# Substitutions in a minibinder against a jacalin-type lectin domain

The target is a jacalin-type lectin domain-containing protein from Gammaproteobacteria.

Target sequence: MTKTICKVLTPSLQISNAVKISKVRVHWYTTSNGFTHITGLQLKWSNNSTETDWSEMIGDGQPGRMPEGVTFASNINTFALDKGDFINEVICVYAPPGGGQDTALNGIKFTTKDGKNSGYYGREFSEGATNSTFSIAHPEGQLYGISGSYDGGSIRTVGFTGNFRTSDIKDD

Starting binder sequence: MLIIDDDFNLFLIEISFENKDDKDKLIIKVSLIDLNLGKLIEEKEYEIEKNKKKKIIIKPIKK

Computed backbone of the complex, before any changes:
């Protein structure tokens, strides 16, 4: 069992109401035997004048150990936000338990205040497939950052930082 | 502790997943953490069945 690493992404810019996530980069792969995993998440932030470099990565940015004979294809996608827009919903796709697989982040989609969405990076929810989704929405505040834990090329948990007002967690 | 502009309160919503059942379920623990105080504010567990969607909404607390 590999050691779990926890990471919180923060901007290199001074924090203010003007600082927003400007870009998200998602690293993911598919395998010849049908698996899809997210291996990396990175952010950029911007203010009125400057955009940061890519943050450190949540994840290794590559698959972990592969069974003998399994090949993989890597993908990198960038979701860019329009000026004044911000992410207010994140949808995560995880494999349900079963078949001996460890739970890991398989797919992710971002939705914004202005109604844009990235589409799914990695696996999307499919009726009848062996996956489930959950989403986090903060309709009155913006997502400021992402955190997560990972080991061996798999993202095990994700967290979100934001300018959320003091709030209760609610079901939909 | 971060120093943040007046209208900017920083919170962490931490989501962890656990496979405690060989059946088609995920256990999700959602923790709301105030990063300024370093304190857990609220924590809830949810079950998500195979091929199900769950939406967690962070609602503001009234003044």
């Amino acid at each position: 069992m590999t050691k779990t690493i926890c990471k919180v992404l923060t901007p290199s810019l001074q924090i203010s109401n003007a600082v927003k996530i400007s870009k998200v980069r998602v690293h993911w792969y598919t395998t010849s035997n049908g698996f899809t995993h997210i291996t990396g998440l990175q952010l950029k932030w911007s203010n009125n004048s400057t955009e940061t470099d890519w943050s450190e990565m949540i994840g290794d940015g590559q698959p972990g150990r592969m069974p003998e004979g399994v090949t993989f294809a890597s993908n990198i996608n960038t979701f860019a936000l329009d000026k004044g827009d911000f992410i207010n919903e994140v949808i995560c796709v995880y494999a349900p338990p079963g078949g001996g697989q460890d739970t890991a982040l398989n797919g992710i989609k971002f939705t914004t205040k202005d109604g844009k969405n990235s589409g799914y990076y990695g696996r999307e929810f499919s009726e009848g497939a062996t996956n489930s989704t959950f989403s986090i929405a903060h309709p009155e505040g913006q997502l400021y950052g992402i955190s997560g834990s990972y080991d061996g090329g798999s993202i095990r948990t994700v967290g979100f930082t934001g300018n959320f007002r003091t709030s209760d967690i609610k079901d939909d | 502790m971060l120093i943040i502009d007046d209208d900017f309160n920083l919170f962490l919503i931490e989501i962890s997943f656990e496979n405690k059942d060989d059946k088609d379920k995920l256990i999700i623990k959602v923790s709301l953490i105030d990063l300024n105080l370093g304190k857990l504010i609220e924590e809830k567990e949810y079950e998500i069945e195979k091929n199900k969607k769950k939406k967690i909404i962070i609602k503001p607390i009234k003044k």

All structures and binding effects here, however plausible, are computed rather than measured.

## I13P and I57P

In the starting design, our first running best, binder Ile13 forms backbone hydrogen bonds with target Phe160 and touches Phe164, while binder Ile57 rests against target Pro139. Carrying I13P and I57P, the binder is predicted to be weaker, and both substitutions are dropped.

The variant cannot be placed reliably on the target. Both positions lie in strands, which proline probably disrupts with its rigid ring and missing amide hydrogen, but neither can be blamed individually.

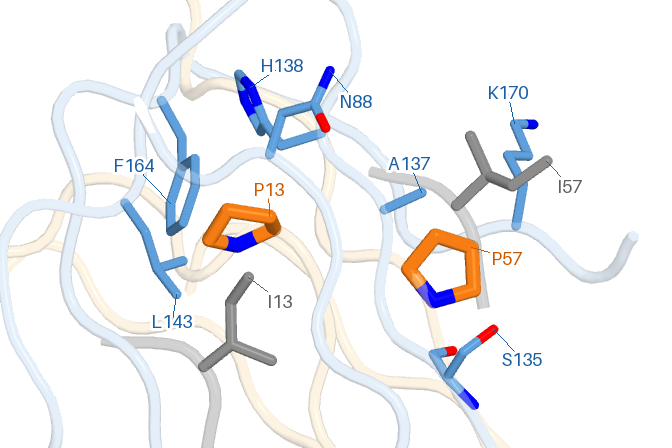
I13P and I57P on the earlier pose, with old side chains gray, new ones orange and target residues, including Ala137 and Phe164, blue. The close-ups each come from a single predicted structure, whose polar contacts are dashed; some don't hold up in repeat predictions, and the text doesn't count them.

## F8P and K23R

Binder Phe8, in a loop, touches target Ile15, Tyr144 and Asn163, while Lys23, in another loop, has no stable partner. The F8P/K23R variant is predicted to bind about as well and is not kept.

Pro8 loses those contacts and Arg23 only grazes target Pro97, suggesting the aromatic ring is dispensable.

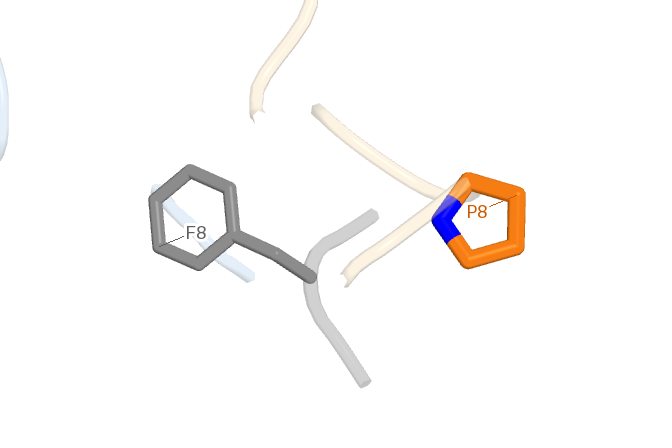
F8P, with the old binder laid onto the new pose.

## I61V

Binder Ile61, in the C-terminal loop, brushes target Thr166. The binder bearing I61V is expected to engage the target as tightly as the running best does, so isoleucine stays.

The smaller valine settles against target Phe164 and Arg165, without evident benefit.

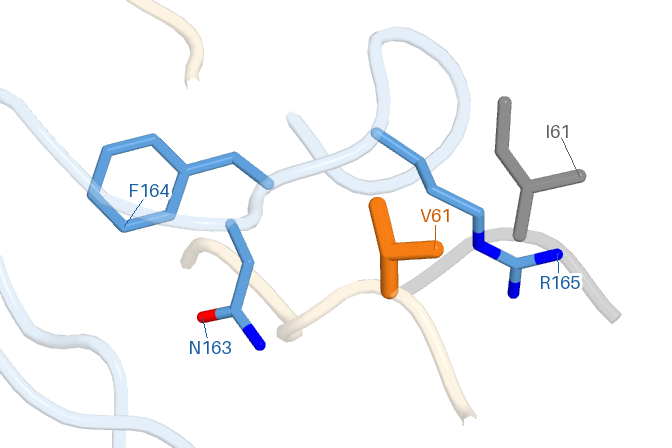
I61V near target Phe164 and Arg165, with the old binder laid onto the new pose.

## F11N

Binder Phe11, in the first strand, pairs its backbone with target Gly162 and leans on Phe164 and Thr166. According to the prediction, the F11N variant binds no differently from the running best, which stands.

Asparagine preserves the pairing and hydrogen-bonds to the backbone of target Phe164, perhaps offsetting the lost packing.

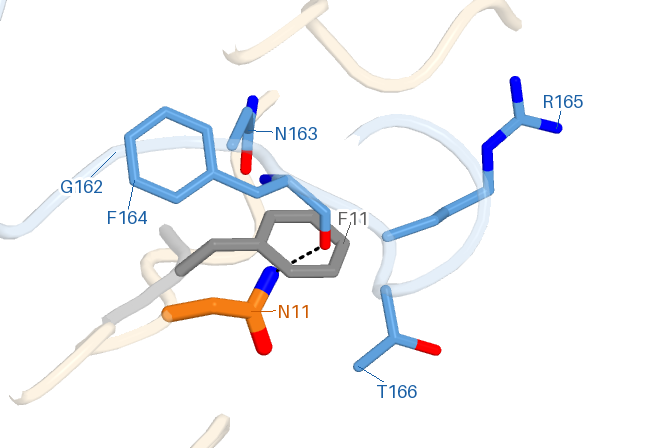
F11N beside target Gly162, Phe164 and Thr166.

## F11I

The same binder phenylalanine, lying against target Phe164 and Thr166, now becomes aliphatic. When F11I is introduced, predicted binding holds steady, and Phe11 is retained.

Isoleucine still reaches target Gly162 and Phe164. Such different side chains all sharing the Gly162 pairing suggests that the backbone matters most here.

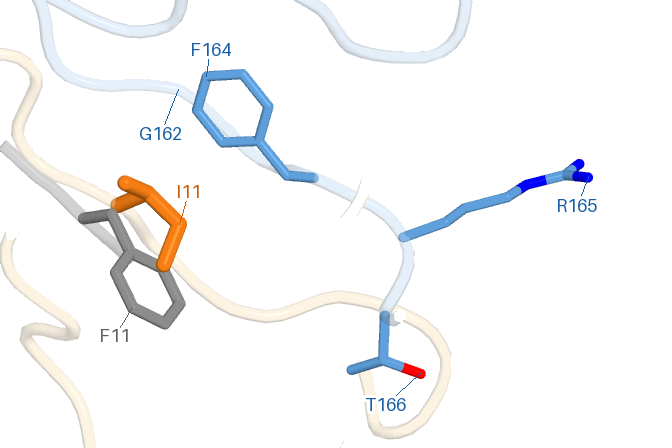
F11I beside target Gly162 and Phe164.

## K59L

Binder Lys59, in the C-terminal loop, skims target Thr166 and Ser167. Carrying K59L, the binder is predicted to be no different from the running best, so lysine remains.

Leucine merely grazes target Arg165, so this position seems peripheral. Elsewhere, binder Glu49 and Lys52 lose hydrogen bonds to target Ser132 and Thr133, at no apparent cost.

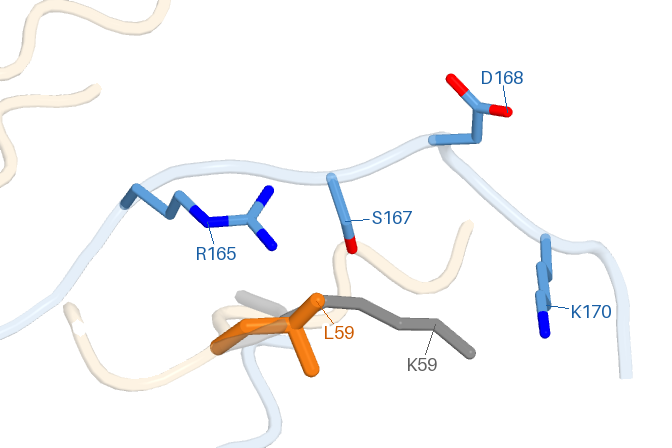
K59L near target Arg165 and Ser167.

## F8L

Binder Phe8, touching target Ile15, Tyr144 and Asn163, becomes a smaller hydrophobic residue. The F8L variant binds about as well in the model and is set aside.

Of those partners, leucine keeps only Asn163, again implying that the ring contributes little.

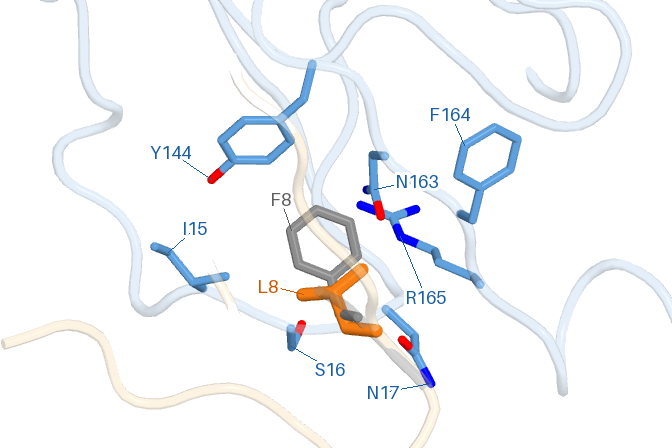
F8L with target Ile15, Tyr144 and Asn163.

## I57E

Binder Ile57, in the fourth strand, rests against target Pro139. The binder bearing I57E is predicted to engage the target as tightly as the running best, which is unchanged.

Glutamate just brushes target Ala137, and the salt bridge from binder Lys55 to target Glu89 disappears. Neither that bridge nor a hydrophobic residue at 57 looks essential.

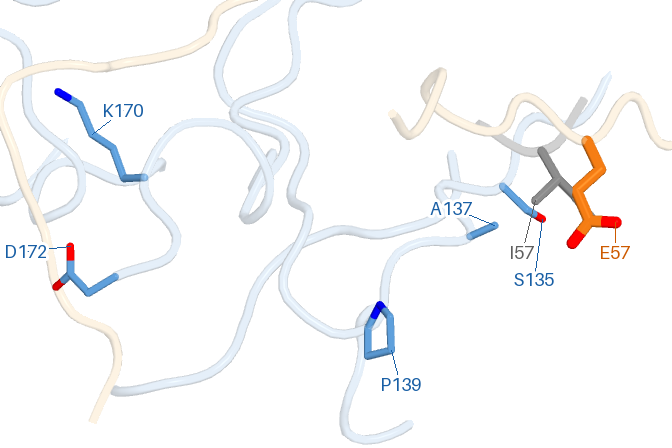
I57E near target Ala137 and Pro139.

## I13V and K54R

Binder Ile13 pairs with target Phe160 and touches Phe164. Binder Lys54 pairs with target Thr133 and Ser135 and forms a salt bridge with Asp171. According to the prediction, the I13V/K54R variant binds no differently, and neither substitution is kept.

All those contacts survive, probably because valine remains branched and hydrophobic and arginine remains positive.

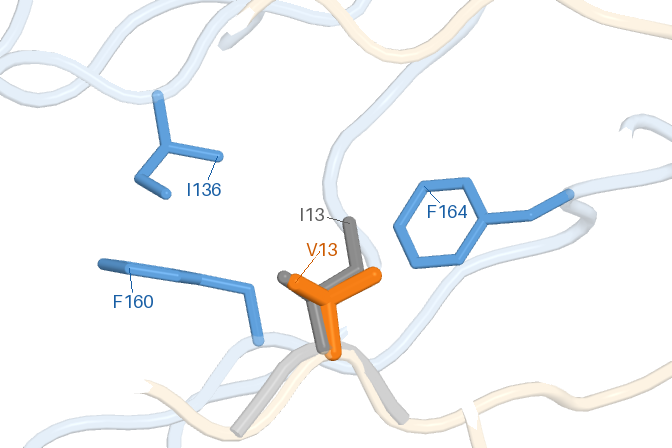
I13V beside target Ile136, Phe160 and Phe164.

## I61F

Binder Ile61, in light contact with target Thr166, now grows larger. When I61F is introduced, computed binding holds steady, and isoleucine stays.

The ring finds no lasting partner. With valine also neutral, size seems unimportant here.

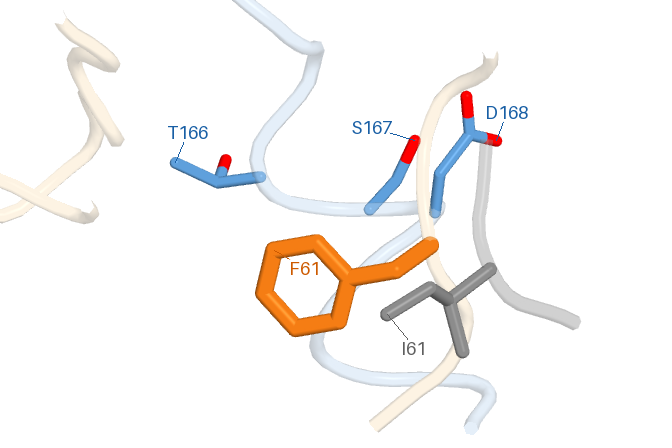
I61F near target Thr166, Ser167 and Asp168.

## F8I and E14D

Binder Phe8 touches target Ile15, Tyr144 and Asn163, while Glu14, in the first strand, grazes target Val158 and Gly159. Carrying F8I and E14D, the binder is predicted to be stronger and becomes the running best.

Ile8 only brushes target Phe164, and Asp14 keeps the same faint contacts as glutamate. These contacts do not explain the gain, and neither substitution can be credited alone.

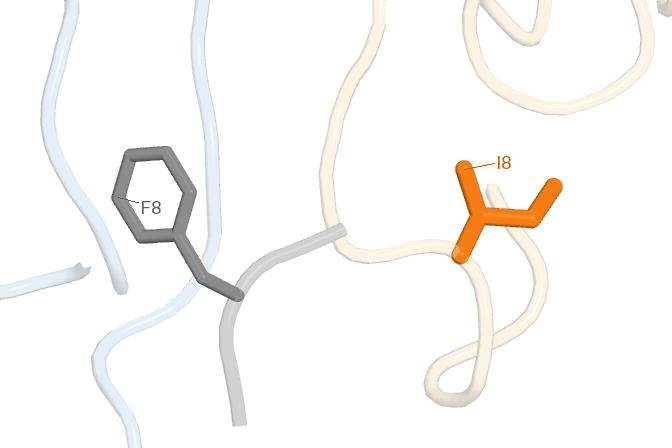
F8I, with the old binder laid onto the new pose.

## E49Y

Binder Glu49, in the third strand, makes only glancing contact with target Ser132 in the running best. The E49Y variant is predicted to bind far worse and is discarded.

No dependable bound arrangement emerges, so the cause is uncertain. A bulky ring might disturb the binder's fold or the neighboring loop.

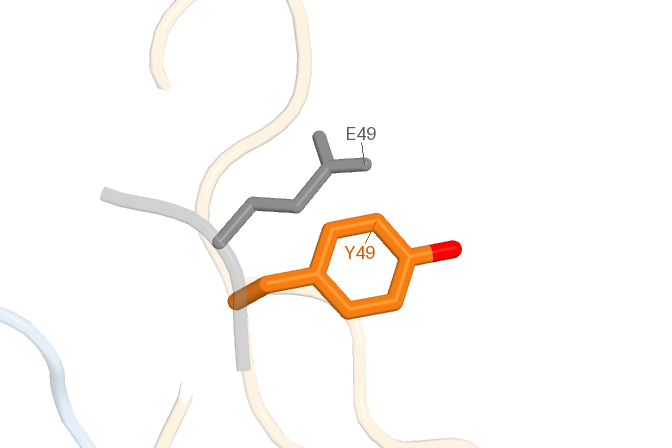
E49Y, with the variant laid onto the earlier pose.

## L35R and K62M

Two binder loop residues change: Leu35, which skims target Thr161, and Lys62, which skims target Asp172. The binder bearing L35R and K62M is expected to engage the target less tightly, so both are dropped.

Neither new residue holds a contact, and binder Asn51 leaves target Ala129. Losing a positive charge near the target's acidic end could matter, as could losing a hydrophobic leucine, but the effects cannot be separated.

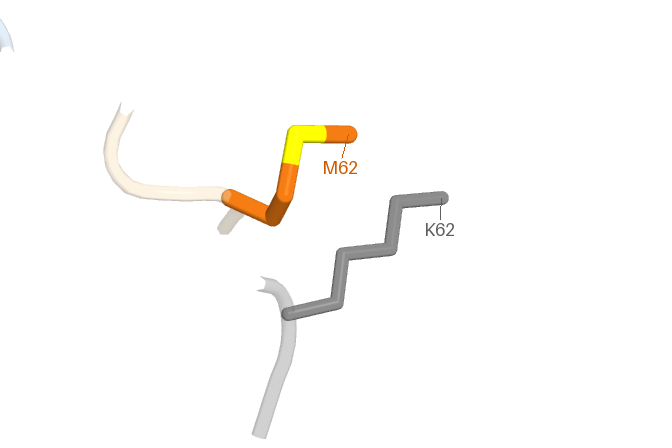
K62M, with the old binder laid onto the new pose.

## E18V

Binder Glu18, in the loop after the first strand, has no persistent target contact. According to the prediction, the E18V variant binds better, and it becomes the running best.

Valine has no partner either, but the pose shifts. Binder Asn9 gains backbone pairing and packing with target Phe164, and binder Phe17 reaches target Gly99, while binder Ile15 loses its pairing with target Val158. The benefit is probably indirect, perhaps arising from valine's preference for an extended backbone.

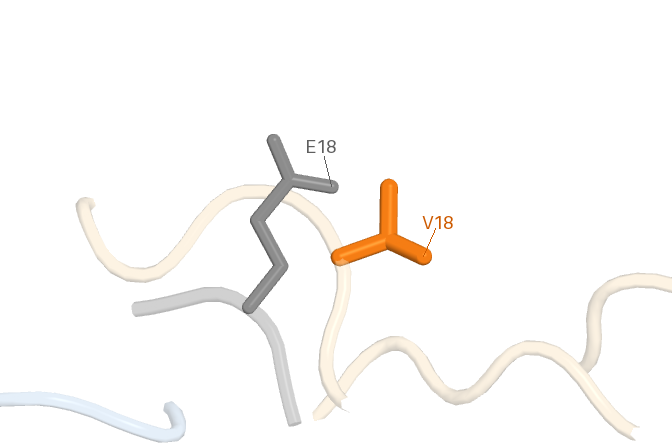
E18V, with no target residue close enough to be drawn.

## N51G

Binder Asn51, in the loop before the fourth strand, shares backbone hydrogen bonding with target Asn131. When N51G is introduced, predicted binding improves, and the variant becomes the running best.

Gly51 bonds with the backbones of target Gly128 and Ala129 as well as Asn131. Binder Lys50 gains contact with target Thr130, and binder Lys62 with target Ile169, though a few contacts elsewhere fade. Lacking a side chain, glycine can adopt unusual backbone angles, which likely lets the two loops fit closely.

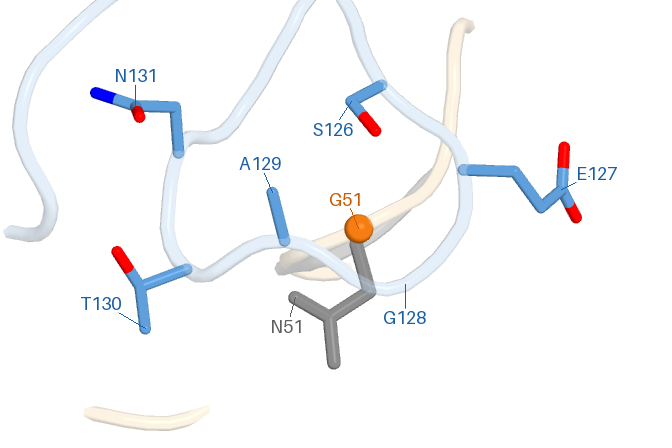
N51G beside target Gly128, Ala129 and Asn131.

## D7G

Binder Asp7, in a loop, lies against target Arg165 and Thr166. Its side chain hydrogen-bonds to both the backbone and side chain of Thr166, and its backbone to target Asn17. Carrying D7G, the binder is predicted to be far weaker, so aspartate stays.

Glycine only grazes target Phe164, Arg165 and Thr166, and binder Lys62 loses target Ile169. Removing the carboxylate probably releases a polar anchor and loosens the loop.

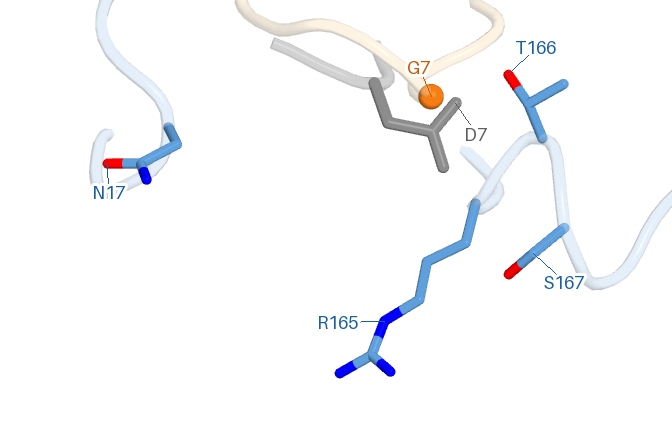
D7G near target Asn17, Arg165 and Thr166.

## What this target wants

The overall best design carries F8I, E14D, E18V and N51G. It is predicted to bind far better than the start, with a confidently modelled interface.

Final binder sequence: MLIIDDDINLFLIDISFVNKDDKDKLIIKVSLIDLNLGKLIEEKEYEIEKGKKKKIIIKPIKK

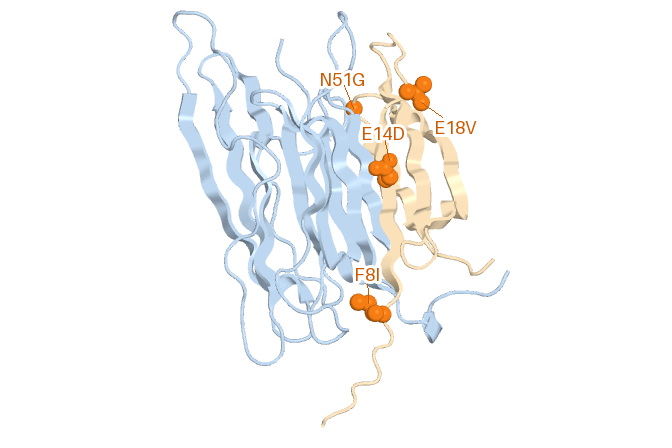
The final complex, with the target pale blue, the binder pale orange and side chains that differ from the start as orange spheres.

The predictions favor backbone pairing along two target strands. Binder Asn9, Phe11, Ile13 and Ile15 pair with the target between Val158 and Phe164, while binder Lys52, Lys54, Ile56 and Ile58 pair between Thr133 and Ala137. These stretches suit strand-forming residues, and prolines introduced together at 13 and 57 fare poorly.

Hydrophobic side chains accompany the pairing, although most were never varied. Binder Ile13, Ile15, Ile28 and Ile56 cover target Phe134 and Ile136, and binder Phe17 meets target Tyr94.

In the binder's loops, the predictions favor aspartate at 7 to hydrogen-bond with target Thr166, glycine at 51 to fit the target's 128–131 loop, and valine at 18, apparently acting indirectly. Ile8 and Asp14 are supported only as a pair. Positions 11, 57, 59 and 61 tolerate varied side chains, with no predicted gain. The changes to avoid are glycine at 7, tyrosine at 49, the proline pair, and L35R combined with K62M.